Editing a nanobody against a muconolactone isomerase domain protein

The target was the muconolactone isomerase domain-containing protein from Geotalea uraniireducens: MKAPGGEMLFLIIEKAIGQIPKEALEASGRCADYFAALKEKGKLKGNYHFAGIAGGAYILDVESNDELGETIIKSPFYKYTSRDIFPLMDERRLIEAEKIAAMN

The starting binder was this nanobody, numbered sequentially along the chain: QVQLVESGGGLVQPGGSLRLSCVDSRSISNAVALNWYRQAPGKERELVAALLLMGITVYADSVKGRFTISRDNAKNTVYLQMRDLKPEDTAVYYCNLKRSSKEENPPWGQGTQVTVSS

Here is the predicted structure of the unmutated complex.
Amino acid sequence: MKAPGGEMLFLIIEKAIGQIPKEALEASGRCADYFAALKEKGKLKGNYHFAGIAGGAYILDVESNDELGETIIKSPFYKYTSRDIFPLMDERRLIEAEKIAAMN
Amino acid sequence: QVQLVESGGGLVQPGGSLRLSCVDSRSISNAVALNWYRQAPGKERELVAALLLMGITVYADSVKGRFTISRDNAKNTVYLQMRDLKPEDTAVYYCNLKRSSKEENPPWGQGTQVTVSS
Repeated sequence: MKAPGGEMLFLIIEKAIGQIPKEALEASGRCADYFAALKEKGKLKGNYHFAGIAGGAYILDVESNDELGETIIKSPFYKYTSRDIFPLMDERRLIEAEKIAAMN
Repeated sequence: QVQLVESGGGLVQPGGSLRLSCVDSRSISNAVALNWYRQAPGKERELVAALLLMGITVYADSVKGRFTISRDNAKNTVYLQMRDLKPEDTAVYYCNLKRSSKEENPPWGQGTQVTVSS
């Protein structure tokens, strides 16, 4: 079911952890398919590899923390990677909050 | 017939170094796996190194710390830098590039012979 306004944005920064076993070869193709499917559903707003170093970053547009968690855990590369997750704030709301803070 | 061309093999003494190259006429930028395999006489082909999405690398235990896989997307080339070579590294080395999850049988090239002997 398509929900209007999946307006919770998260930046995910991932890197490989430890020694990567060769079973990861099979998972690499499944990971590409998984992210392509997320993009088709409008859940993946950007997906980038770091220039010059291993790792990457992507932006998820989800409706809840539960959806965020499930989306990350279902990635075929989940068990081979660690990640930092940063909730993102709408620029307009940041500007408004700054106006209110200046009144204090 | 897809043309993958391995090169850079040769005869080298133990402890020596070689850099293998694999050139593909097609773009490798979005490949899901860029692999090097080797096959010694009387043995099955085995994975030596792979470069996966997000720059993740995989190495066989026997070559860790000695071999490094890399690529140059502008040249459509995958490299295998081999250092501290040992007689057990003697084999024909093949590259095998999986361009998408749906490519179940990526083509093989002719291979390049590496011989480590005093």

Every structure and outcome here was computed, with a predicted interface score, rather than an experiment, deciding how each candidate fared.

1. The first candidate made two edits in the binder's CDR2, T57I and V58E. T57 had only grazed the target's I20, while V58 had rested against its P21 and K22. The pair was predicted to weaken binding greatly, and the model could no longer place the binder reliably. A charge beside the target's nonpolar P21 may have been costly, even with a lysine nearby, but the two edits could not be separated.

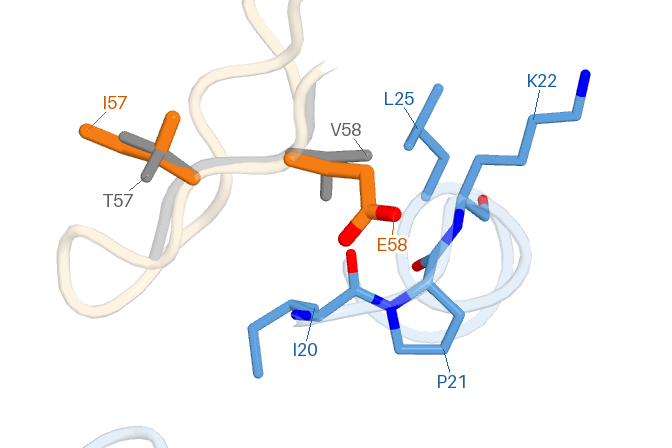
V58E and T57I are laid onto the parent's pose near the target's I20, P21, K22 and L25, with old side chains gray, new ones orange and target residues blue. These views use one predicted model apiece and draw its polar contacts as dashes; only those that persist from model to model count as bonds in the text.

2. Next came M54N, also in CDR2. The methionine had touched the target's E14, G55 and G56, and its backbone had hydrogen-bonded to the backbone of that G55. This candidate was inferior by the score. Its docking was uncertain, so no new contacts could be read. Asparagine is shorter than methionine, and it plausibly lacked the reach to cover the target's strands at E14 and G56.

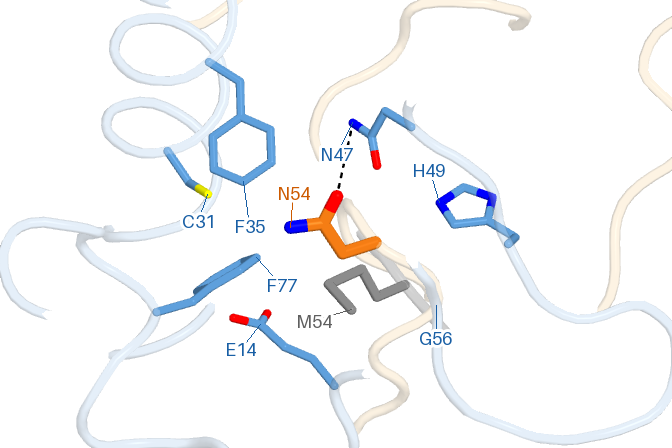
M54N is shown with target residues including E14, N47, H49 and G56.

3. In CDR1, I28L exchanged an isoleucine that had made no lasting contact with the target. Predicted binding was essentially unchanged, and the parent sequence stayed. The leucine also remained clear of the target, although the binder's L53 picked up a contact with the target's C31. A swap between similar side chains away from the interface presumably had little to act on.

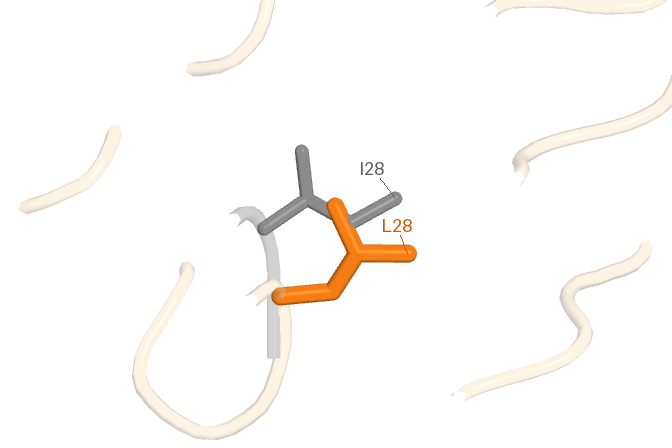
I28L is shown with no target residue close enough to be drawn.

4. Further along CDR1, the edit was V32N. The valine had lain against G29 in a target helix, with its backbone hydrogen-bonded to the target's S28. The candidate proved far inferior by the score, and no dependable pose emerged. Glycine leaves a flat patch on a helix that a compact nonpolar side chain can cover closely. An amide there may have fitted poorly and disturbed the neighboring backbone bond.

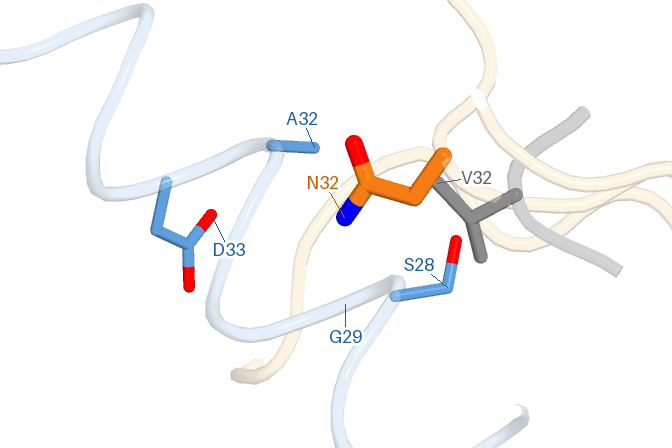
V32N appears beside the target's S28, G29, A32 and D33.

5. With L52Y we returned to CDR2, where the leucine had nestled among the target's A24, L25, S28 and F77. This edit was predicted to weaken binding severely. The model did not settle on an arrangement for the complex. The likely difficulty was space, since a long, rigid tyrosine had to enter a site enclosed by the target's helix and F77.

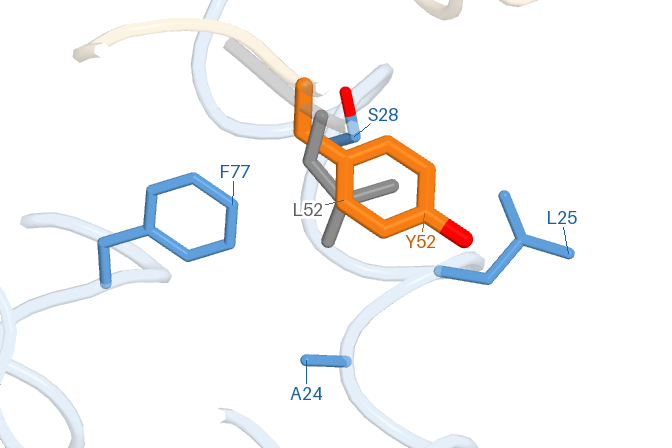
L52Y is drawn among the target's A24, L25, S28 and F77.

6. Another CDR2 edit, I56P, replaced an isoleucine that had met a nonpolar patch formed by the target's A16, I20 and F77. By the score, the result was far inferior, and the binder's placement became unreliable. Proline restricts the backbone, removes its amide hydrogen and reaches only a short way. It may have both distorted the loop and left the patch uncovered.

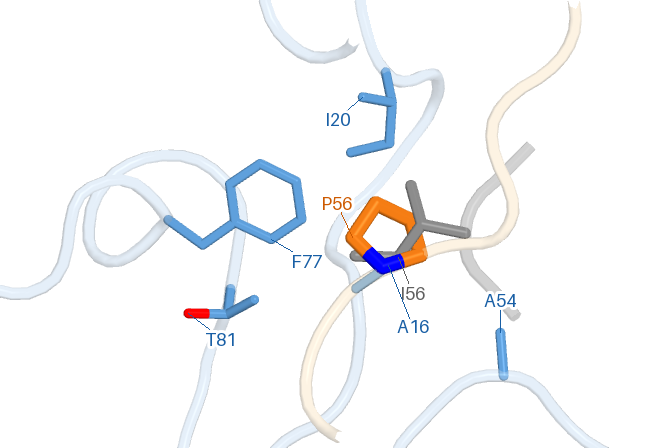
I56P is shown with the target's A16, I20, A54, F77 and T81.

7. L52I revisited the binder leucine that sat among the target's A24, L25, S28 and F77. The candidate came out about level by the score and was not carried forward. Isoleucine kept the same partners. Elsewhere, the binder's L53 gained the target's C31, while its M54 lost the target's G56 and its V58 lost P21. The site apparently accepted either branching pattern in an aliphatic side chain of this size.

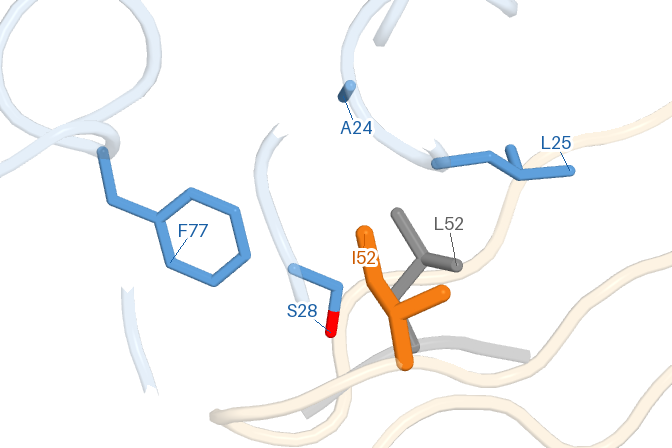
L52I sits beside the target's A24, L25, S28 and F77.

8. This candidate combined N35V in CDR1 with V58K in CDR2. N35 had just brushed the target's L25, and V58 had leaned on its P21 and K22. Together the edits were predicted to weaken binding sharply, and they left no trustworthy pose. A lysine facing the target's K22 could have been repelled, or losing N35 could have unsettled the nanobody itself. The pair did not reveal which mattered.

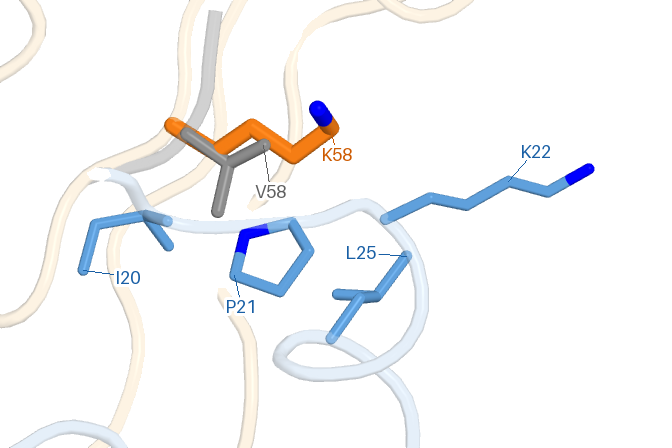
V58K is shown near the target's I20, P21, K22 and L25.

9. In CDR3 the edit was S101D. The serine had touched the target's G29 and hydrogen-bonded to its D33. The model predicted that this would weaken binding, and it could not position the binder with confidence. The chemistry suggested a simple reason: a hydroxyl able to donate a hydrogen bond had given way to a negative charge, facing another negative charge on the target.

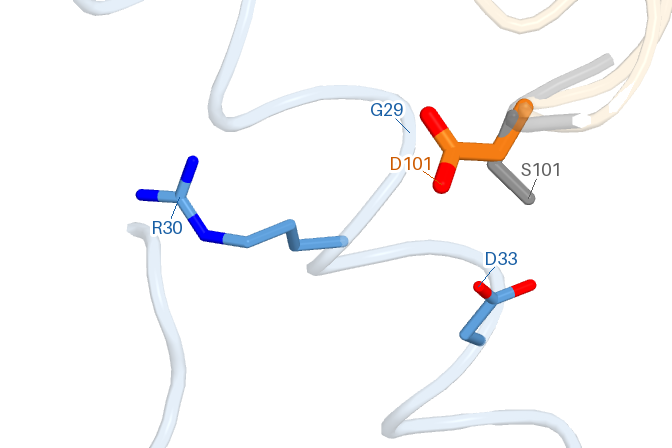
S101D is drawn with the target's G29, R30 and D33.

10. N35I in CDR1 was paired with L52F in CDR2. The asparagine had been at the fringe of the target's L25, and the leucine had contacted its A24, L25, S28 and F77. This candidate was far inferior by the score, with an unresolved binding mode. Crowding by an aromatic ring at binder position 52 would agree with the tyrosine result, though N35I might also have contributed.

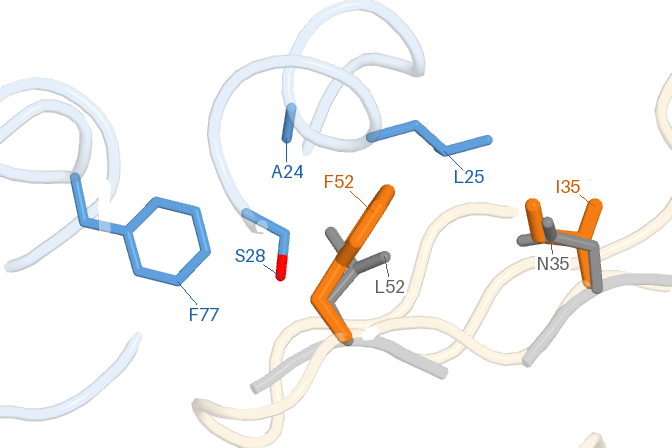
L52F and N35I are laid onto the parent's pose, with the target's A24, L25, S28 and F77.

11. The CDR2 edit L53H changed a leucine that had touched the target's A32 and F77 and had made a backbone hydrogen bond to its S28. Histidine was predicted to weaken binding. No reliable set of contacts came out of the model. In principle the backbone bond remained available, so the likelier problem was a flat, polar ring against a largely nonpolar surface.

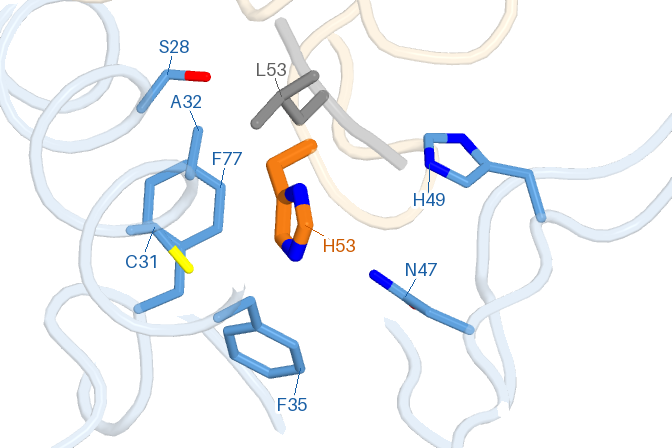
L53H is shown with target residues including S28, C31, A32 and F77.

12. V58A shortened the CDR2 valine that had rested on the target's P21 and K22. The score put this candidate below the parent sequence, and its pose was in doubt. With position 58 now edited alone, the valine could be seen to matter in its own right. Alanine probably offered too little nonpolar surface where the target's loop entered its helix.

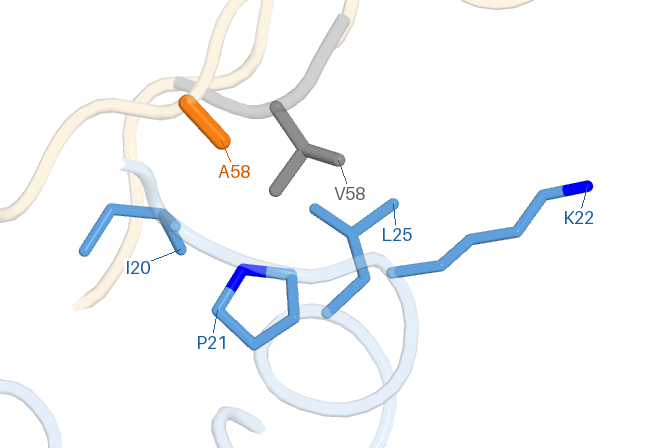
V58A appears near the target's I20, P21, K22 and L25.

13. S101N altered the CDR3 serine that had contacted the target's G29 and hydrogen-bonded to its D33. The edit was predicted to strengthen binding, and this candidate became the parent sequence. Asparagine kept both interactions and also lay against D33, while the binder's V58 lost touch with the target's P21. Asparagine and aspartate are nearly the same shape, so their opposite outcomes suggested that the target's carboxylate favored a neutral hydrogen-bond donor.

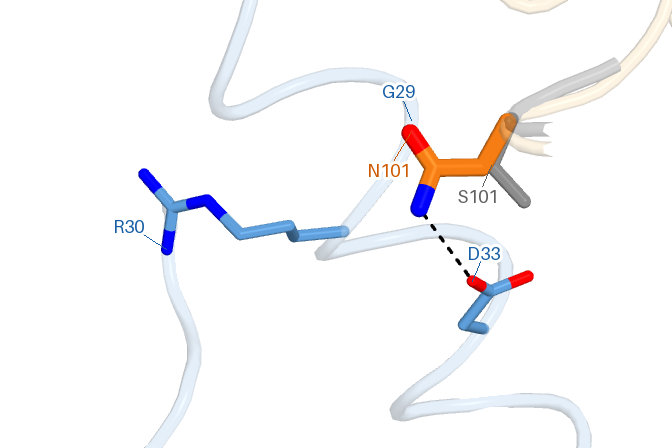
S101N is shown beside the target's G29, R30 and D33.

14. V58I enlarged the CDR2 valine, which in the new parent sequence touched the target's I20, K22 and L25. It made no appreciable difference to predicted binding, so valine was retained. Isoleucine held those contacts and added the target's A24, but the binder's framework L47 and CDR2 A50 both lost the target's L25. The gain and the losses may have offset each other.

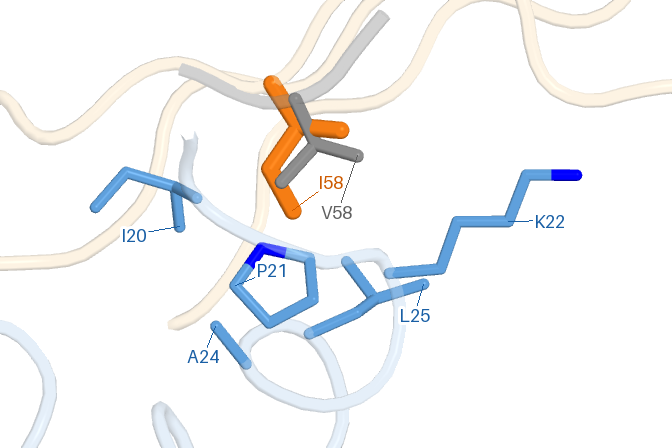
V58I is drawn with the target's I20, P21, K22, A24 and L25.

15. Two adjacent CDR2 edits came together, M54R and G55D. In the parent sequence, M54 had contacted the target's E14 and F77 and shared a backbone hydrogen bond with the target's G55. The binder's own G55 had only skimmed the target's A54. The candidate was superior by the score, and both edits entered the parent sequence. R54 formed a salt bridge with the target's E14, hydrogen-bonded to its N47, and lay along its G55 and G56 with the backbone bond intact. D55 met the target's H49 and A54 and made a backbone hydrogen bond to H49. Arginine plausibly supplied the reach that asparagine had lacked, plus a complementary charge, but neither edit was tried alone, so the credit belonged to the pair.

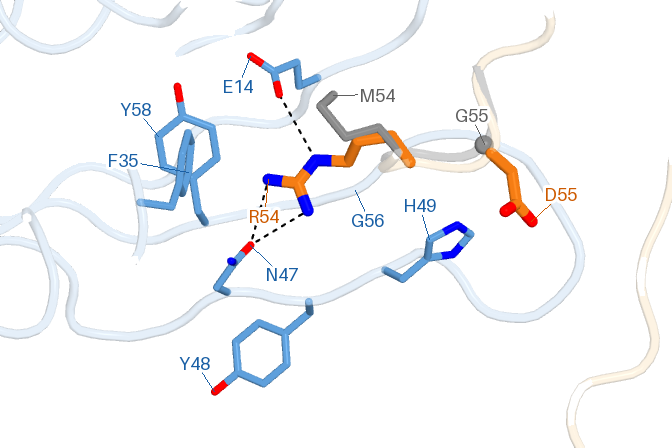
M54R and G55D are shown with target residues including E14, N47, H49 and G56.

16. T57S removed a methyl group from a CDR2 residue that had made only glancing contact with the target's I20. The score was nearly unmoved, and the parent sequence kept its threonine. Serine was just as marginal a neighbor of I20, and the binder's D55 lost its backbone hydrogen bond to the target's H49. The methyl group seemed to contribute little, and the lost bond carried no evident cost.

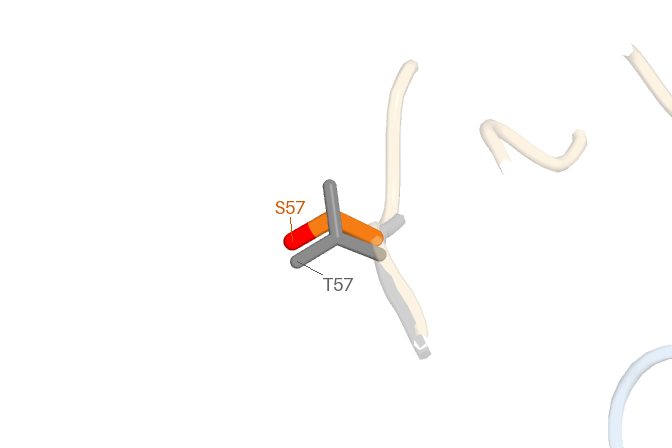
T57S is shown with no target residue near enough to appear.

17. L52E put a glutamate in place of the CDR2 leucine surrounded by the target's A24, L25, S28 and F77. This was predicted to weaken binding drastically, and the model found no convincing placement. Burying a carboxylate means stripping away its water, and none of those target residues offered a positive charge in return. Taken with the earlier edits here, the result suggested that the site was selective for both size and nonpolar character.

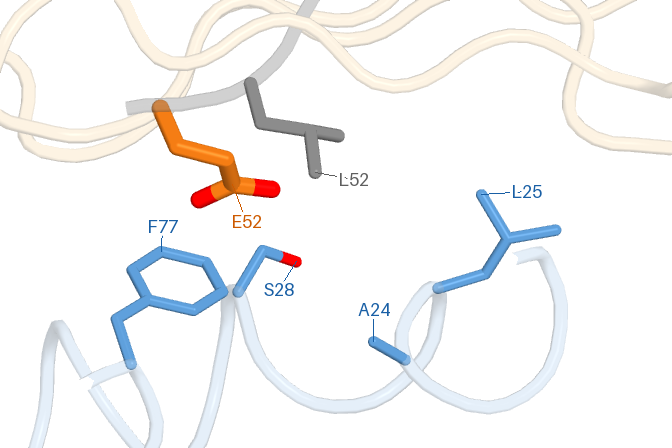
L52E is drawn among the target's A24, L25, S28 and F77.

18. I56Y introduced a ring at the CDR2 position where isoleucine had touched the target's A16, I20 and F77. The candidate was superior by the score and took over as the parent sequence. Tyrosine kept those partners, extended to the target's E14, K15, A54, G55 and T81, and hydrogen-bonded to E14. The binder's V58 regained the target's P21, while its L53 lost F77. Unlike the site around binder position 52, this one apparently had room to fill, with a polar partner for the hydroxyl at its edge.

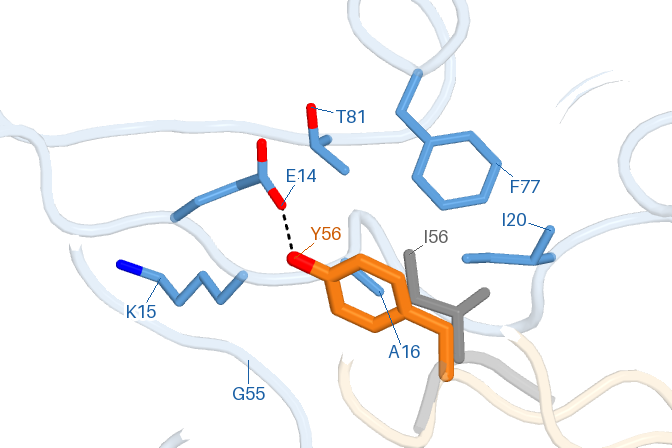
I56Y is shown with the target's E14, K15, A16, I20, G55, F77 and T81.

19. L53S replaced the CDR2 leucine that now lay against the target's C31 and A32, with its backbone hydrogen-bonded to the target's S28. Serine was predicted to weaken binding, and the edit was dropped. The backbone bond survived, but the contacts with C31 and A32 disappeared. The binder's R54 also lost a backbone hydrogen bond to the target's H49, and its D55 no longer rested against that histidine. Together with L53H, this suggested that the leucine both covered the helix and steadied the neighboring part of the loop.

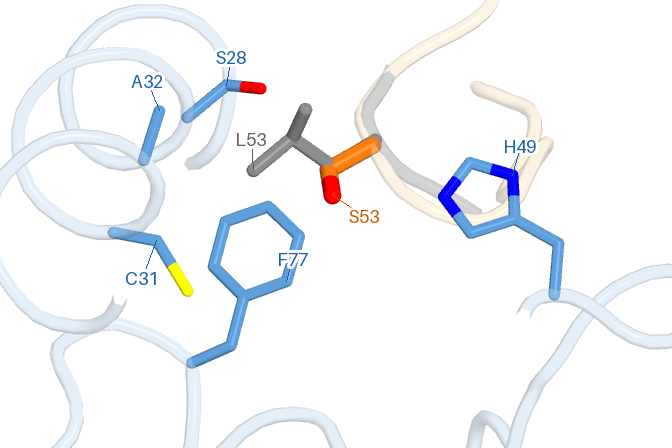
L53S appears with the target's S28, C31, A32, H49 and F77.

The best design overall was candidate 18, which carried M54R, G55D, I56Y and S101N. It was far superior to the starting nanobody by the score, and its interface was modelled with confidence.

Its sequence was: QVQLVESGGGLVQPGGSLRLSCVDSRSISNAVALNWYRQAPGKERELVAALLLRDYTVYADSVKGRFTISRDNAKNTVYLQMRDLKPEDTAVYYCNLKRSNKEENPPWGQGTQVTVSS

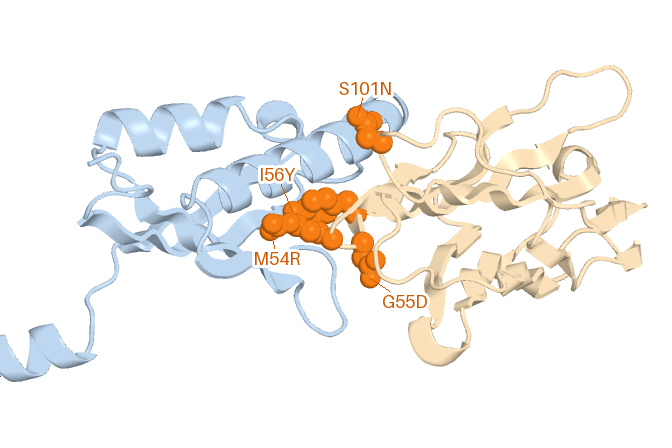
The whole final complex is shown with the target pale blue, the binder pale orange, and the side chains that differ from the start as orange spheres.

So what did this target want from a binder? The predictions favored an interface carried mainly by CDR2, with aliphatic side chains along the target's helix. That meant leucine or isoleucine at binder position 52, between the helix and the target's F77, leucine at 53 against its C31 and A32, and valine or isoleucine at 58 near its I20 and K22. The binder's V32 covered the target's G29 and, like L53, anchored its backbone to the target's S28. The binder's L47 and A50 also contacted the target's L25, but were never varied.

Toward the target's strands, the predictions favored longer side chains with polar ends: tyrosine at binder position 56, reaching the target's E14, and arginine at 54 together with aspartate at 55, engaging its E14, N47 and H49. Opposite the target's D33, they favored a neutral donor at binder position 101, with asparagine ahead of serine.

On the binder, they argued against tyrosine or glutamate at 52, histidine or serine at 53, asparagine at 32 or 54, proline at 56, alanine at 58 and aspartate at 101. Charges at 58, phenylalanine at 52, isoleucine at 57 and nonpolar replacements at 35 were suspect only as members of unfavorable pairs. Above all, the predictions favored keeping a snug nonpolar fit against the helix while reaching farther across the neighboring strands.